Client: What surface of the target does this binder cover?

Consultant: A mostly helical patch on the chemotaxis protein CheY from Sphingobium, where alanines, a methionine and a tyrosine lie among acidic residues.

Client: The target sequence is: MAELPRILLVEDDSRVAARIADMLEEADYAVDGPYATLADGMAALATRFPAGAVLDLALRGSDAGLLADDLDAYGIPYVFCSGAARHAVTGTHPHTPVLTKPDGIRDIIGTLDRLMH

The starting minibinder, 90 residues long, is: MIKRVIIPAPGGKTVVIVVMFSKEEGKVKGKLDYFLLSEKGSALDMKVAELPKEEVLRFIEENPDISEKDKEEVKKLVREGFEEFEKKYS

In silico complex, binder last:
């Protein structure tokens, strides 16, 4: 019996977080989160080893780069979700996919599948 | 190379320390991620900083949420991590 791969979800908009969590669960991913703050997301990463992650760029305090740097160091695949296509963090992480809210969210599963396989 | 330590703290809290080693312009650096977690796992405190070895050790020594016994064990692991990384990349 195999455990479902866990996806770290960091998103402070509760409606968006619930939609993403539902999509992940429907695709047979387990959800670690949602976490509404950078600190909680980084703490979760430090204590657990997810198979992948979905990060909102527009978190309050707005240094998603700290978490992205840790994910890179851990070797964990991840995607950004954003209300805008451009953000300073995407310039320093040019190979990380950015899925633009609201329409780009529907591509989360396909994107994660490609990164994780 | 990553070293991670998770230790209990008073009041049902948890201290998490992660040091991520790297080499930058010939110098070994440690990125410190520190978290103080509530009993339910929420982050009560966080520090993220790229620090030289002696500042990482000082942070641990001065931390009020780590017992004196655990301070020595954590400092030993950190020193060994820096030493191990330096040998691999010297």
């Amino acid at each position: 019996m195999a455990e479902l791969p866990r996806i770290l979800l960091v998103e402070d908009d509760s409606r968006v977080a619930a939609r993403i969590a539902d999509m992940l669960e429907e695709a047979d991913y387990a959800v670690d989160g949602p976490y509404a703050t950078l600190a909680d997301g980084m703490a979760a990463l430090a204590t657990r080893f997810p198979a992948g992650a979905v990060l909102d760029l527009a978190l309050r305090g707005s240094d998603a780069g700290l978490l992205a740097d840790d994910l890179d160091a851990y070797g964990i695949p991840y995607v950004f979700c954003s209300g805008a296509a451009r953000h300073a963090v995407t310039g320093t992480h040019p190979h990380t996919p950015v899925l633009t809210k609201p329409d780009g969210i529907r591509d989360i599963i396909g994107t994660l599948d490609r990164l994780m396989h | 190379m990553i070293k991670r330590v998770i230790i209990p703290a008073p009041g049902g809290k948890t201290v998490v320390i992660v040091v991520m080693f790297s080499k930058e312009e010939g110098k070994v650096k440690g990125k410190l991620d520190y978290f103080l977690l509530s009993e339910k796992g929420s982050a009560l405190d966080m520090k993220v900083a790229e620090l030289p070895k002696e500042e990482v050790l000082r942070f641990i020594e001065e931390n009020p949420d780590i017992s004196e016994k655990d301070k020595e064990e954590v400092k030993k692991l950190v020193r060994e991590g820096f030493e191990e990384f330096e040998k691999k990349y010297s």

How do they meet?

Consultant: The binder lays its strands across the patch. Its F35 rests on target M42, A43 and A46, its I2 and M20 touch target Y74, and its K31 forms a salt bridge with target D70. All structures and binding changes here come from computation, not measurement.

Client: What happens with binder mutations I2M, F35Y, S42L and A43I?

Consultant: Predicted binding is far weaker. Binder I2, F35 and A43 all had target contacts, A43 with A39 and D40. The variant has no reliable pose, so the cause is unclear.

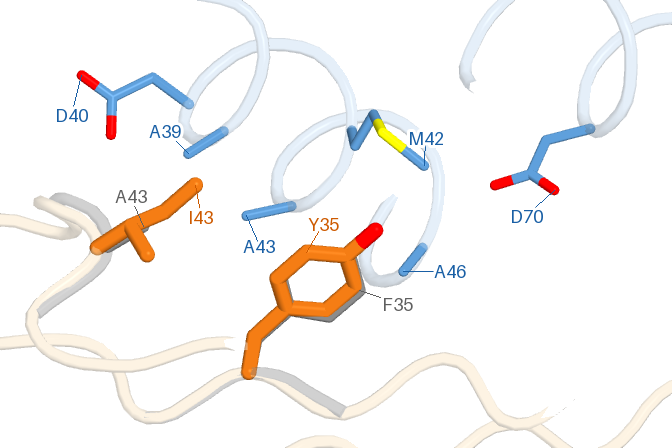
F35Y and A43I on the earlier pose near target A39, D40 and M42, with old side chains gray, new ones orange and target residues blue. Throughout, dashed lines are the polar contacts of just the one model drawn; the discussion ignores those that don't recur across predictions.

Client: And I2G, R4A, I6M and F35M?

Consultant: A large predicted loss. Glycine and alanine remove the side chains that met target Y74 and hydrogen-bonded to the target's A46 backbone. That may contribute, but the new contacts are uncertain.

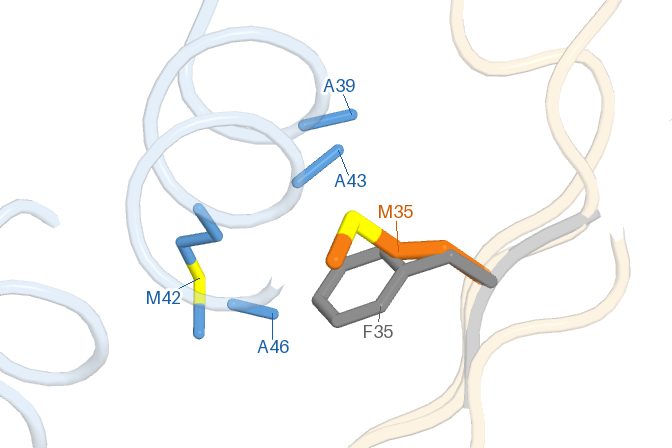
F35M overlaid on the earlier pose beside target M42, A43 and A46.

Client: What about I2V, V16W, K31R and A43L?

Consultant: Predicted binding is much weaker, with no dependable placement. Binder V16 touched target T47, and tryptophan may be too bulky there, though any of these mutations could be responsible.

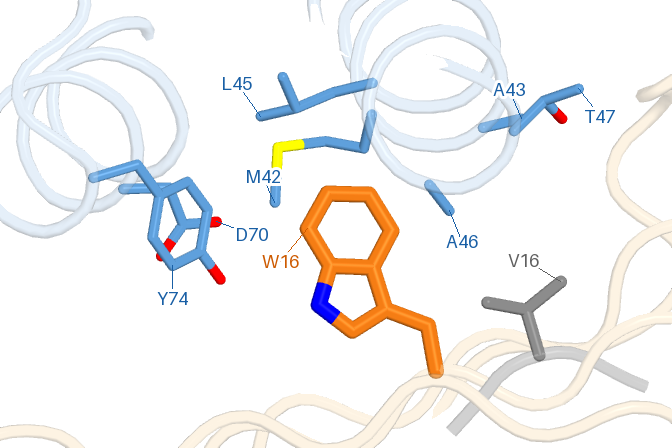
V16W near target A46 and T47.

Client: How do R4Q, K53E, D65N and Y89H fare?

Consultant: They bring a predicted gain and become the working design. On the first strand, R4 hydrogen-bonded to the backbone of target A46; the Q4 amide reaches both A46 and T47. Binder V18 also settles against target A46. Only position 4 among those mutated steadily touches the target, but this round doesn't isolate it.

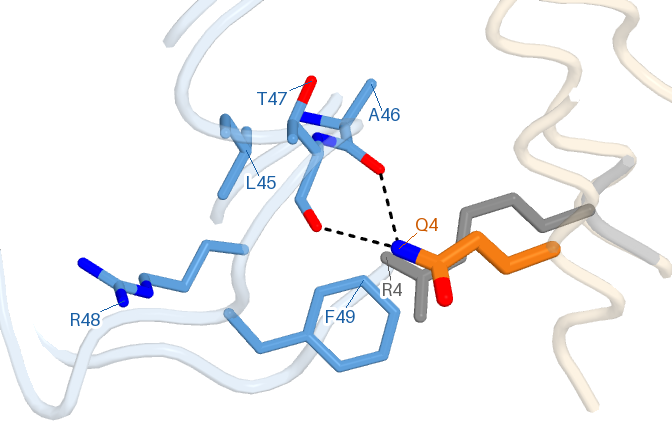
R4Q beside target A46, T47 and F49.

Client: What does V18T do?

Consultant: Predicted binding is weaker. This second-strand valine sat against target A46, while threonine only grazes A46 and Y74. Binder I6, V16 and M20 lose contacts too. A hydroxyl seems ill suited to this nonpolar spot.

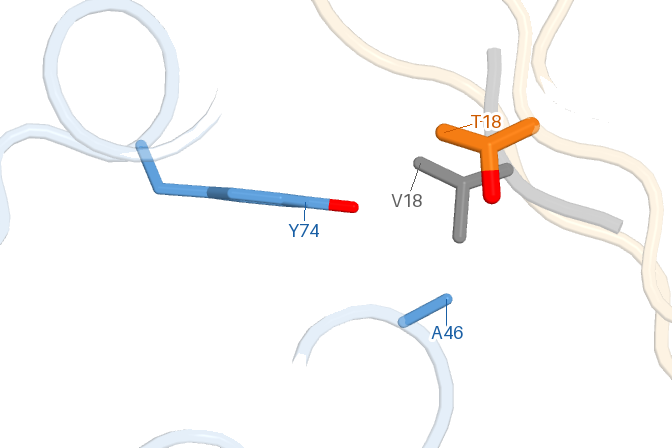
V18T with target A46 and Y74.

Client: And Q4N, I6L, V18A and S42P together?

Consultant: The predicted loss is large. The shorter N4 keeps the hydrogen bond to target A46 but not T47, while binder L6 and A18 scarcely reach the surface their predecessors rested on. Reduced reach and fit plausibly add up.

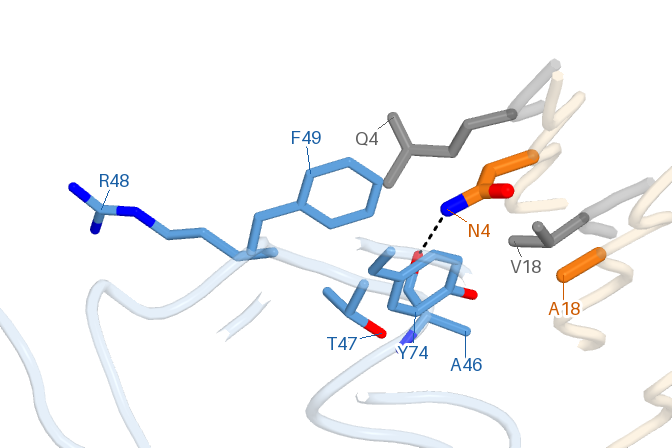
Q4N and V18A near target A46, T47 and Y74.

Client: What of Q4Y, I6T, F35W and A43H?

Consultant: Much weaker predicted binding. Larger rings replace the binder's hydrogen-bonding Q4 and its packed F35 and A43. Crowding is possible, but there is no trustworthy pose to show it.

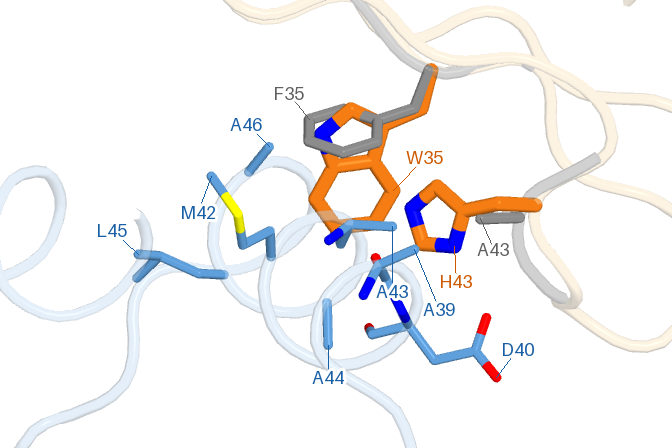
F35W and A43H on the earlier pose near target A39, D40 and M42.

Client: Does F85Y matter?

Consultant: Predicted binding is about the same, and the mutation isn't kept. Neither ring, on the binder's second helix, steadily touches the target.

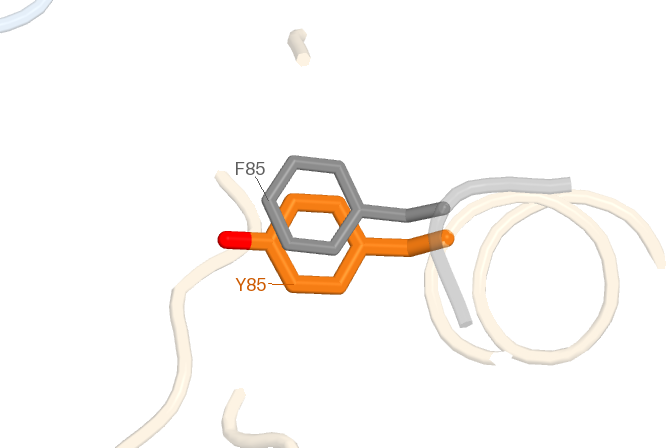
F85Y, with no target residue close enough to draw.

Client: How about F35L?

Consultant: That gives a predicted loss. On the third strand, leucine keeps target M42 and A43 but misses A46. Binder K31, L37 and V48 gain contacts, while I6, V16 and V18 lose some. The broad phenyl ring probably covers this patch better.

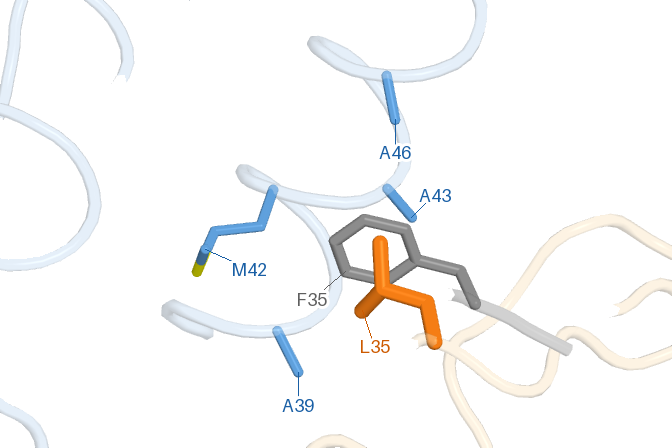
F35L against target M42, A43 and A46.

Client: What comes of M20K, F35Q, L37V and S42N?

Consultant: Binding is predicted to be far weaker. Polar side chains replace binder M20, which lay on target D70 and Y74, and the hydrophobic F35. Lost packing is a reasonable guess, although the bound arrangement is unresolved.

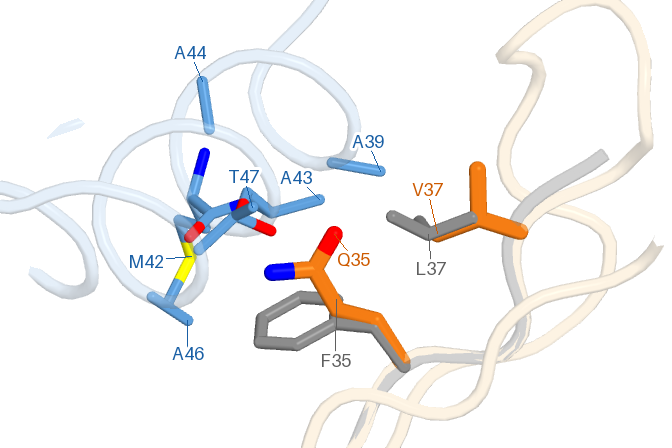
F35Q and L37V on the earlier pose near target M42, A43 and T47.

Client: And binder V74I?

Consultant: Essentially no predicted change, so valine stays. Neither residue at this second-helix position makes lasting contact with the target.

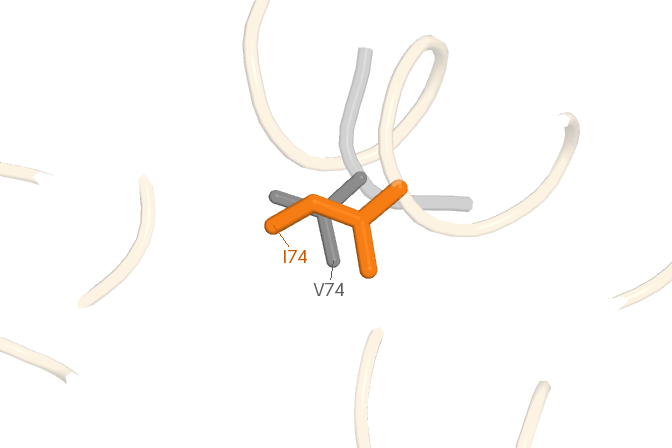
V74I, with no target residue in drawing range.

Client: What about I2L, Q4H, K31E and D33Y?

Consultant: A large predicted loss. K31E turns the salt-bridge partner of target D70 into a like charge, although D33Y removes another nearby. With no credible pose, those effects can't be separated from the first-strand changes.

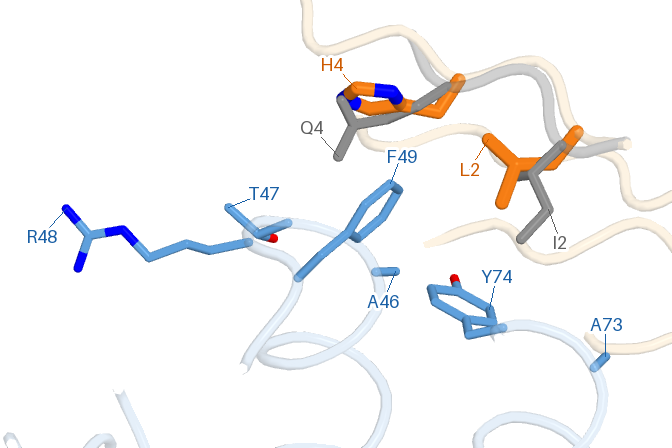
Q4H and I2L on the earlier pose near target T47, F49 and Y74.

Client: How does V28I fare?

Consultant: Predicted binding holds roughly level, and the working design stands. This third-strand position has no steady target contact before or after.

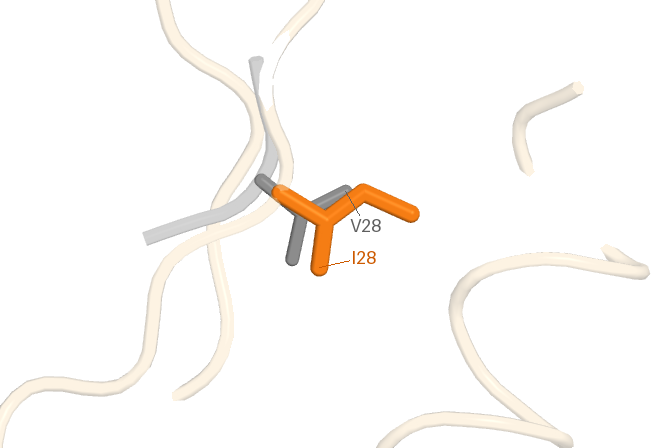
V28I, with no target residue near enough to show.

Client: What does M20V do?

Consultant: Predicted binding is far stronger, and the mutation joins the working design. On the second strand, methionine lay against target D70 and Y74; valine meets A73 and Y74. Binder I2 gains target F49, binder M46 gains target M42, and binder D33 hydrogen-bonds to target Y74. A compact, strand-favoring side chain may let the whole sheet seat better.

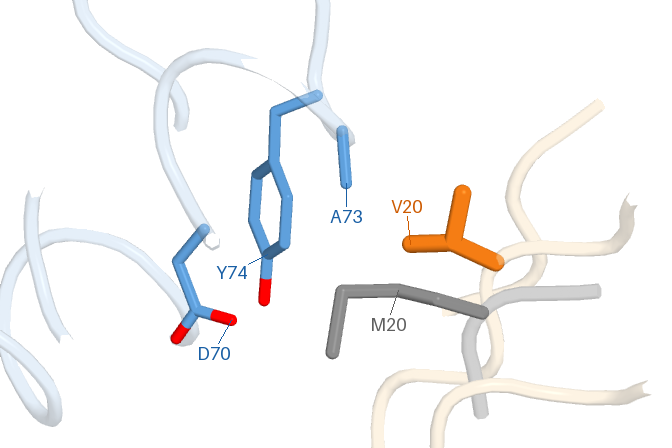
M20V beside target D70, A73 and Y74.

Client: And V16L?

Consultant: It brings a large predicted loss. Valine rested on target A46, and leucine adds T47, but binder I6 loses T47 and binder Q4 loses target F49. The longer side chain may displace its neighbors.

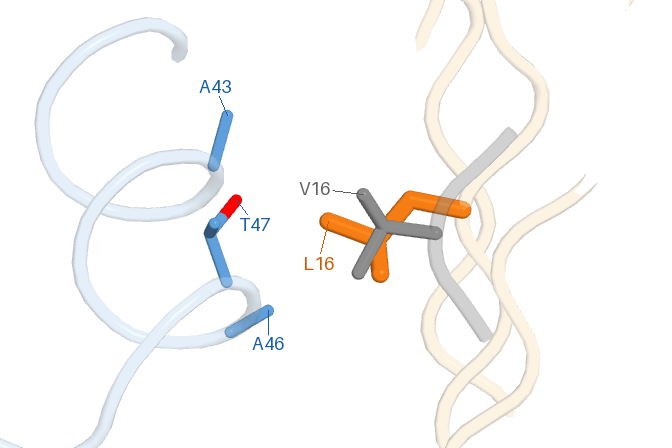
V16L near target A43, A46 and T47.

Client: What happens with V20R, D33E, F35W and L37R?

Consultant: Predicted binding is much weaker. Binder V20 and D33 both engaged target Y74, and F35 covered the patch around target M42. Added bulk and charge could disturb both areas, but no pose is firm enough to tell.

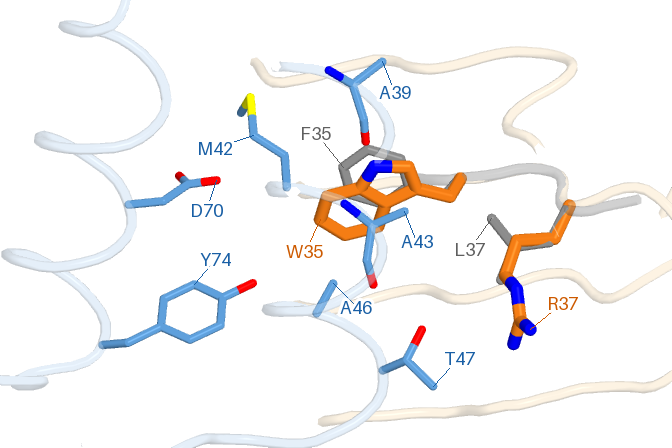
F35W and L37R on the earlier pose near target M42, A43 and T47.

Client: How about F35Y alone?

Consultant: A predicted loss. Tyrosine touches the same target M42, A43 and A46, so the contacts don't explain it. Burying its hydroxyl might carry a cost.

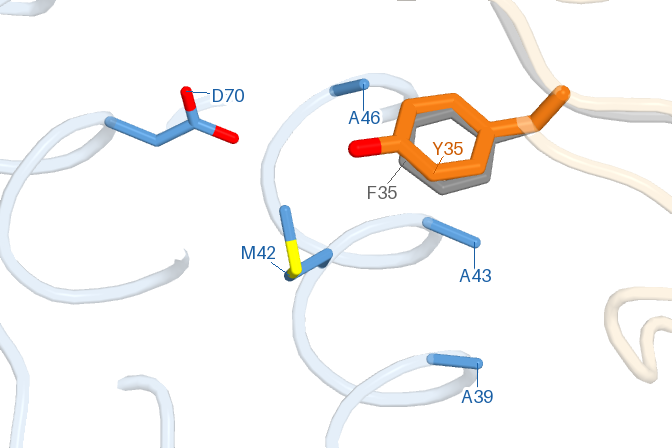
F35Y with target M42, A43, A46 and D70.

Client: What does Q4R do here?

Consultant: Binding is predicted to be far weaker. Arginine keeps contact with target F49 and the hydrogen bond to the T47 backbone, but loses the bond to A46. This lone reversal suggests that glutamine's double bond to the backbone, through two hydrogen bonds, helped in the earlier gain.

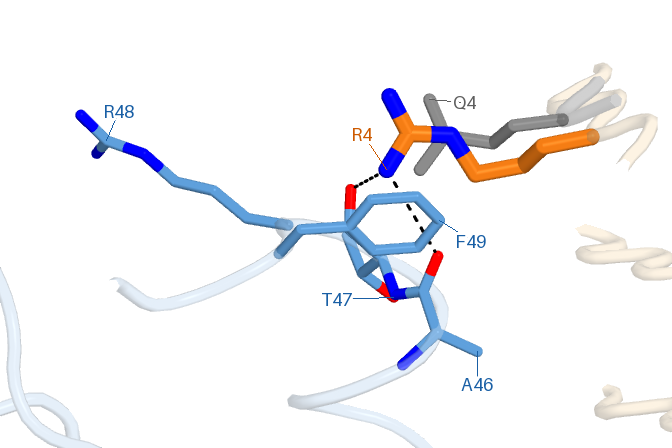
Q4R beside target A46, T47 and F49.

Client: And F35L, now with V20 in the binder?

Consultant: The predicted loss is large. Leucine again misses target A46. Binder I2 and Q4 leave target F49, and Q4 trades its hydrogen bond to target T47 for one to Y74. New contacts from binder K31 apparently don't compensate.

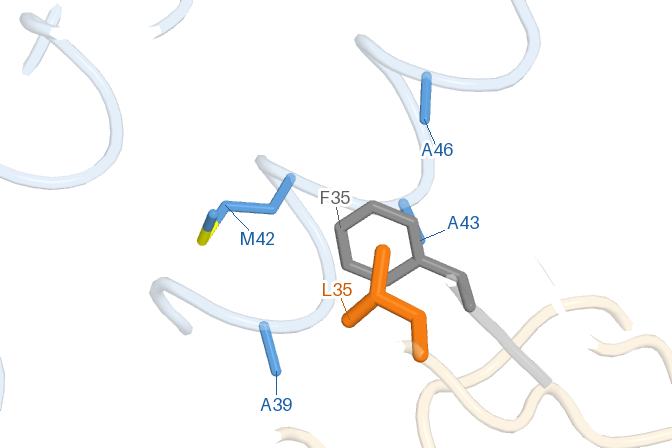
F35L near target A39, M42, A43 and A46.

Client: Which design comes out best overall?

Consultant: The one carrying R4Q, M20V, K53E, D65N and Y89H. Its predicted binding is far stronger than the start's, and its interface is modelled with confidence.

Its sequence is: MIKQVIIPAPGGKTVVIVVVFSKEEGKVKGKLDYFLLSEKGSALDMKVAELPEEEVLRFIEENPNISEKDKEEVKKLVREGFEEFEKKHS

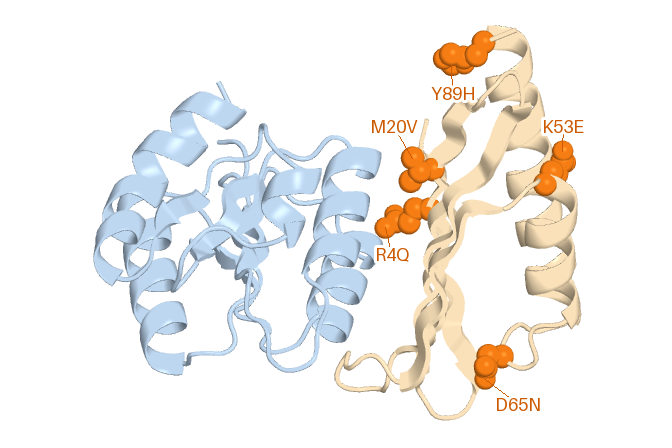
The final complex, with the target pale blue, the binder pale orange and side chains changed from the start as orange spheres.

Client: So what does this target want from a binder?

Consultant: The predictions favor a sheet of compact, nonpolar side chains: V16 and V18 over target A46, and V20 against target A73 and Y74. They favor phenylalanine at 35, spanning target M42, A43 and A46, and glutamine at 4, hydrogen-bonding to the target backbone at A46 and T47.

Around these, binder I2 meets target F49 and Y74, I6 meets target T47, K31 pairs with target D70, and D33 bonds to target Y74. Binder A43 and M46 cover target A39. None of these is mutated alone, so their preferences are less certain.

The predictions argue against leucine at 16, threonine at 18, methionine at 20, arginine at 4, and leucine or tyrosine at 35. Changing several interface residues at once consistently gives large predicted losses here, while conservative swaps away from the interface make little difference.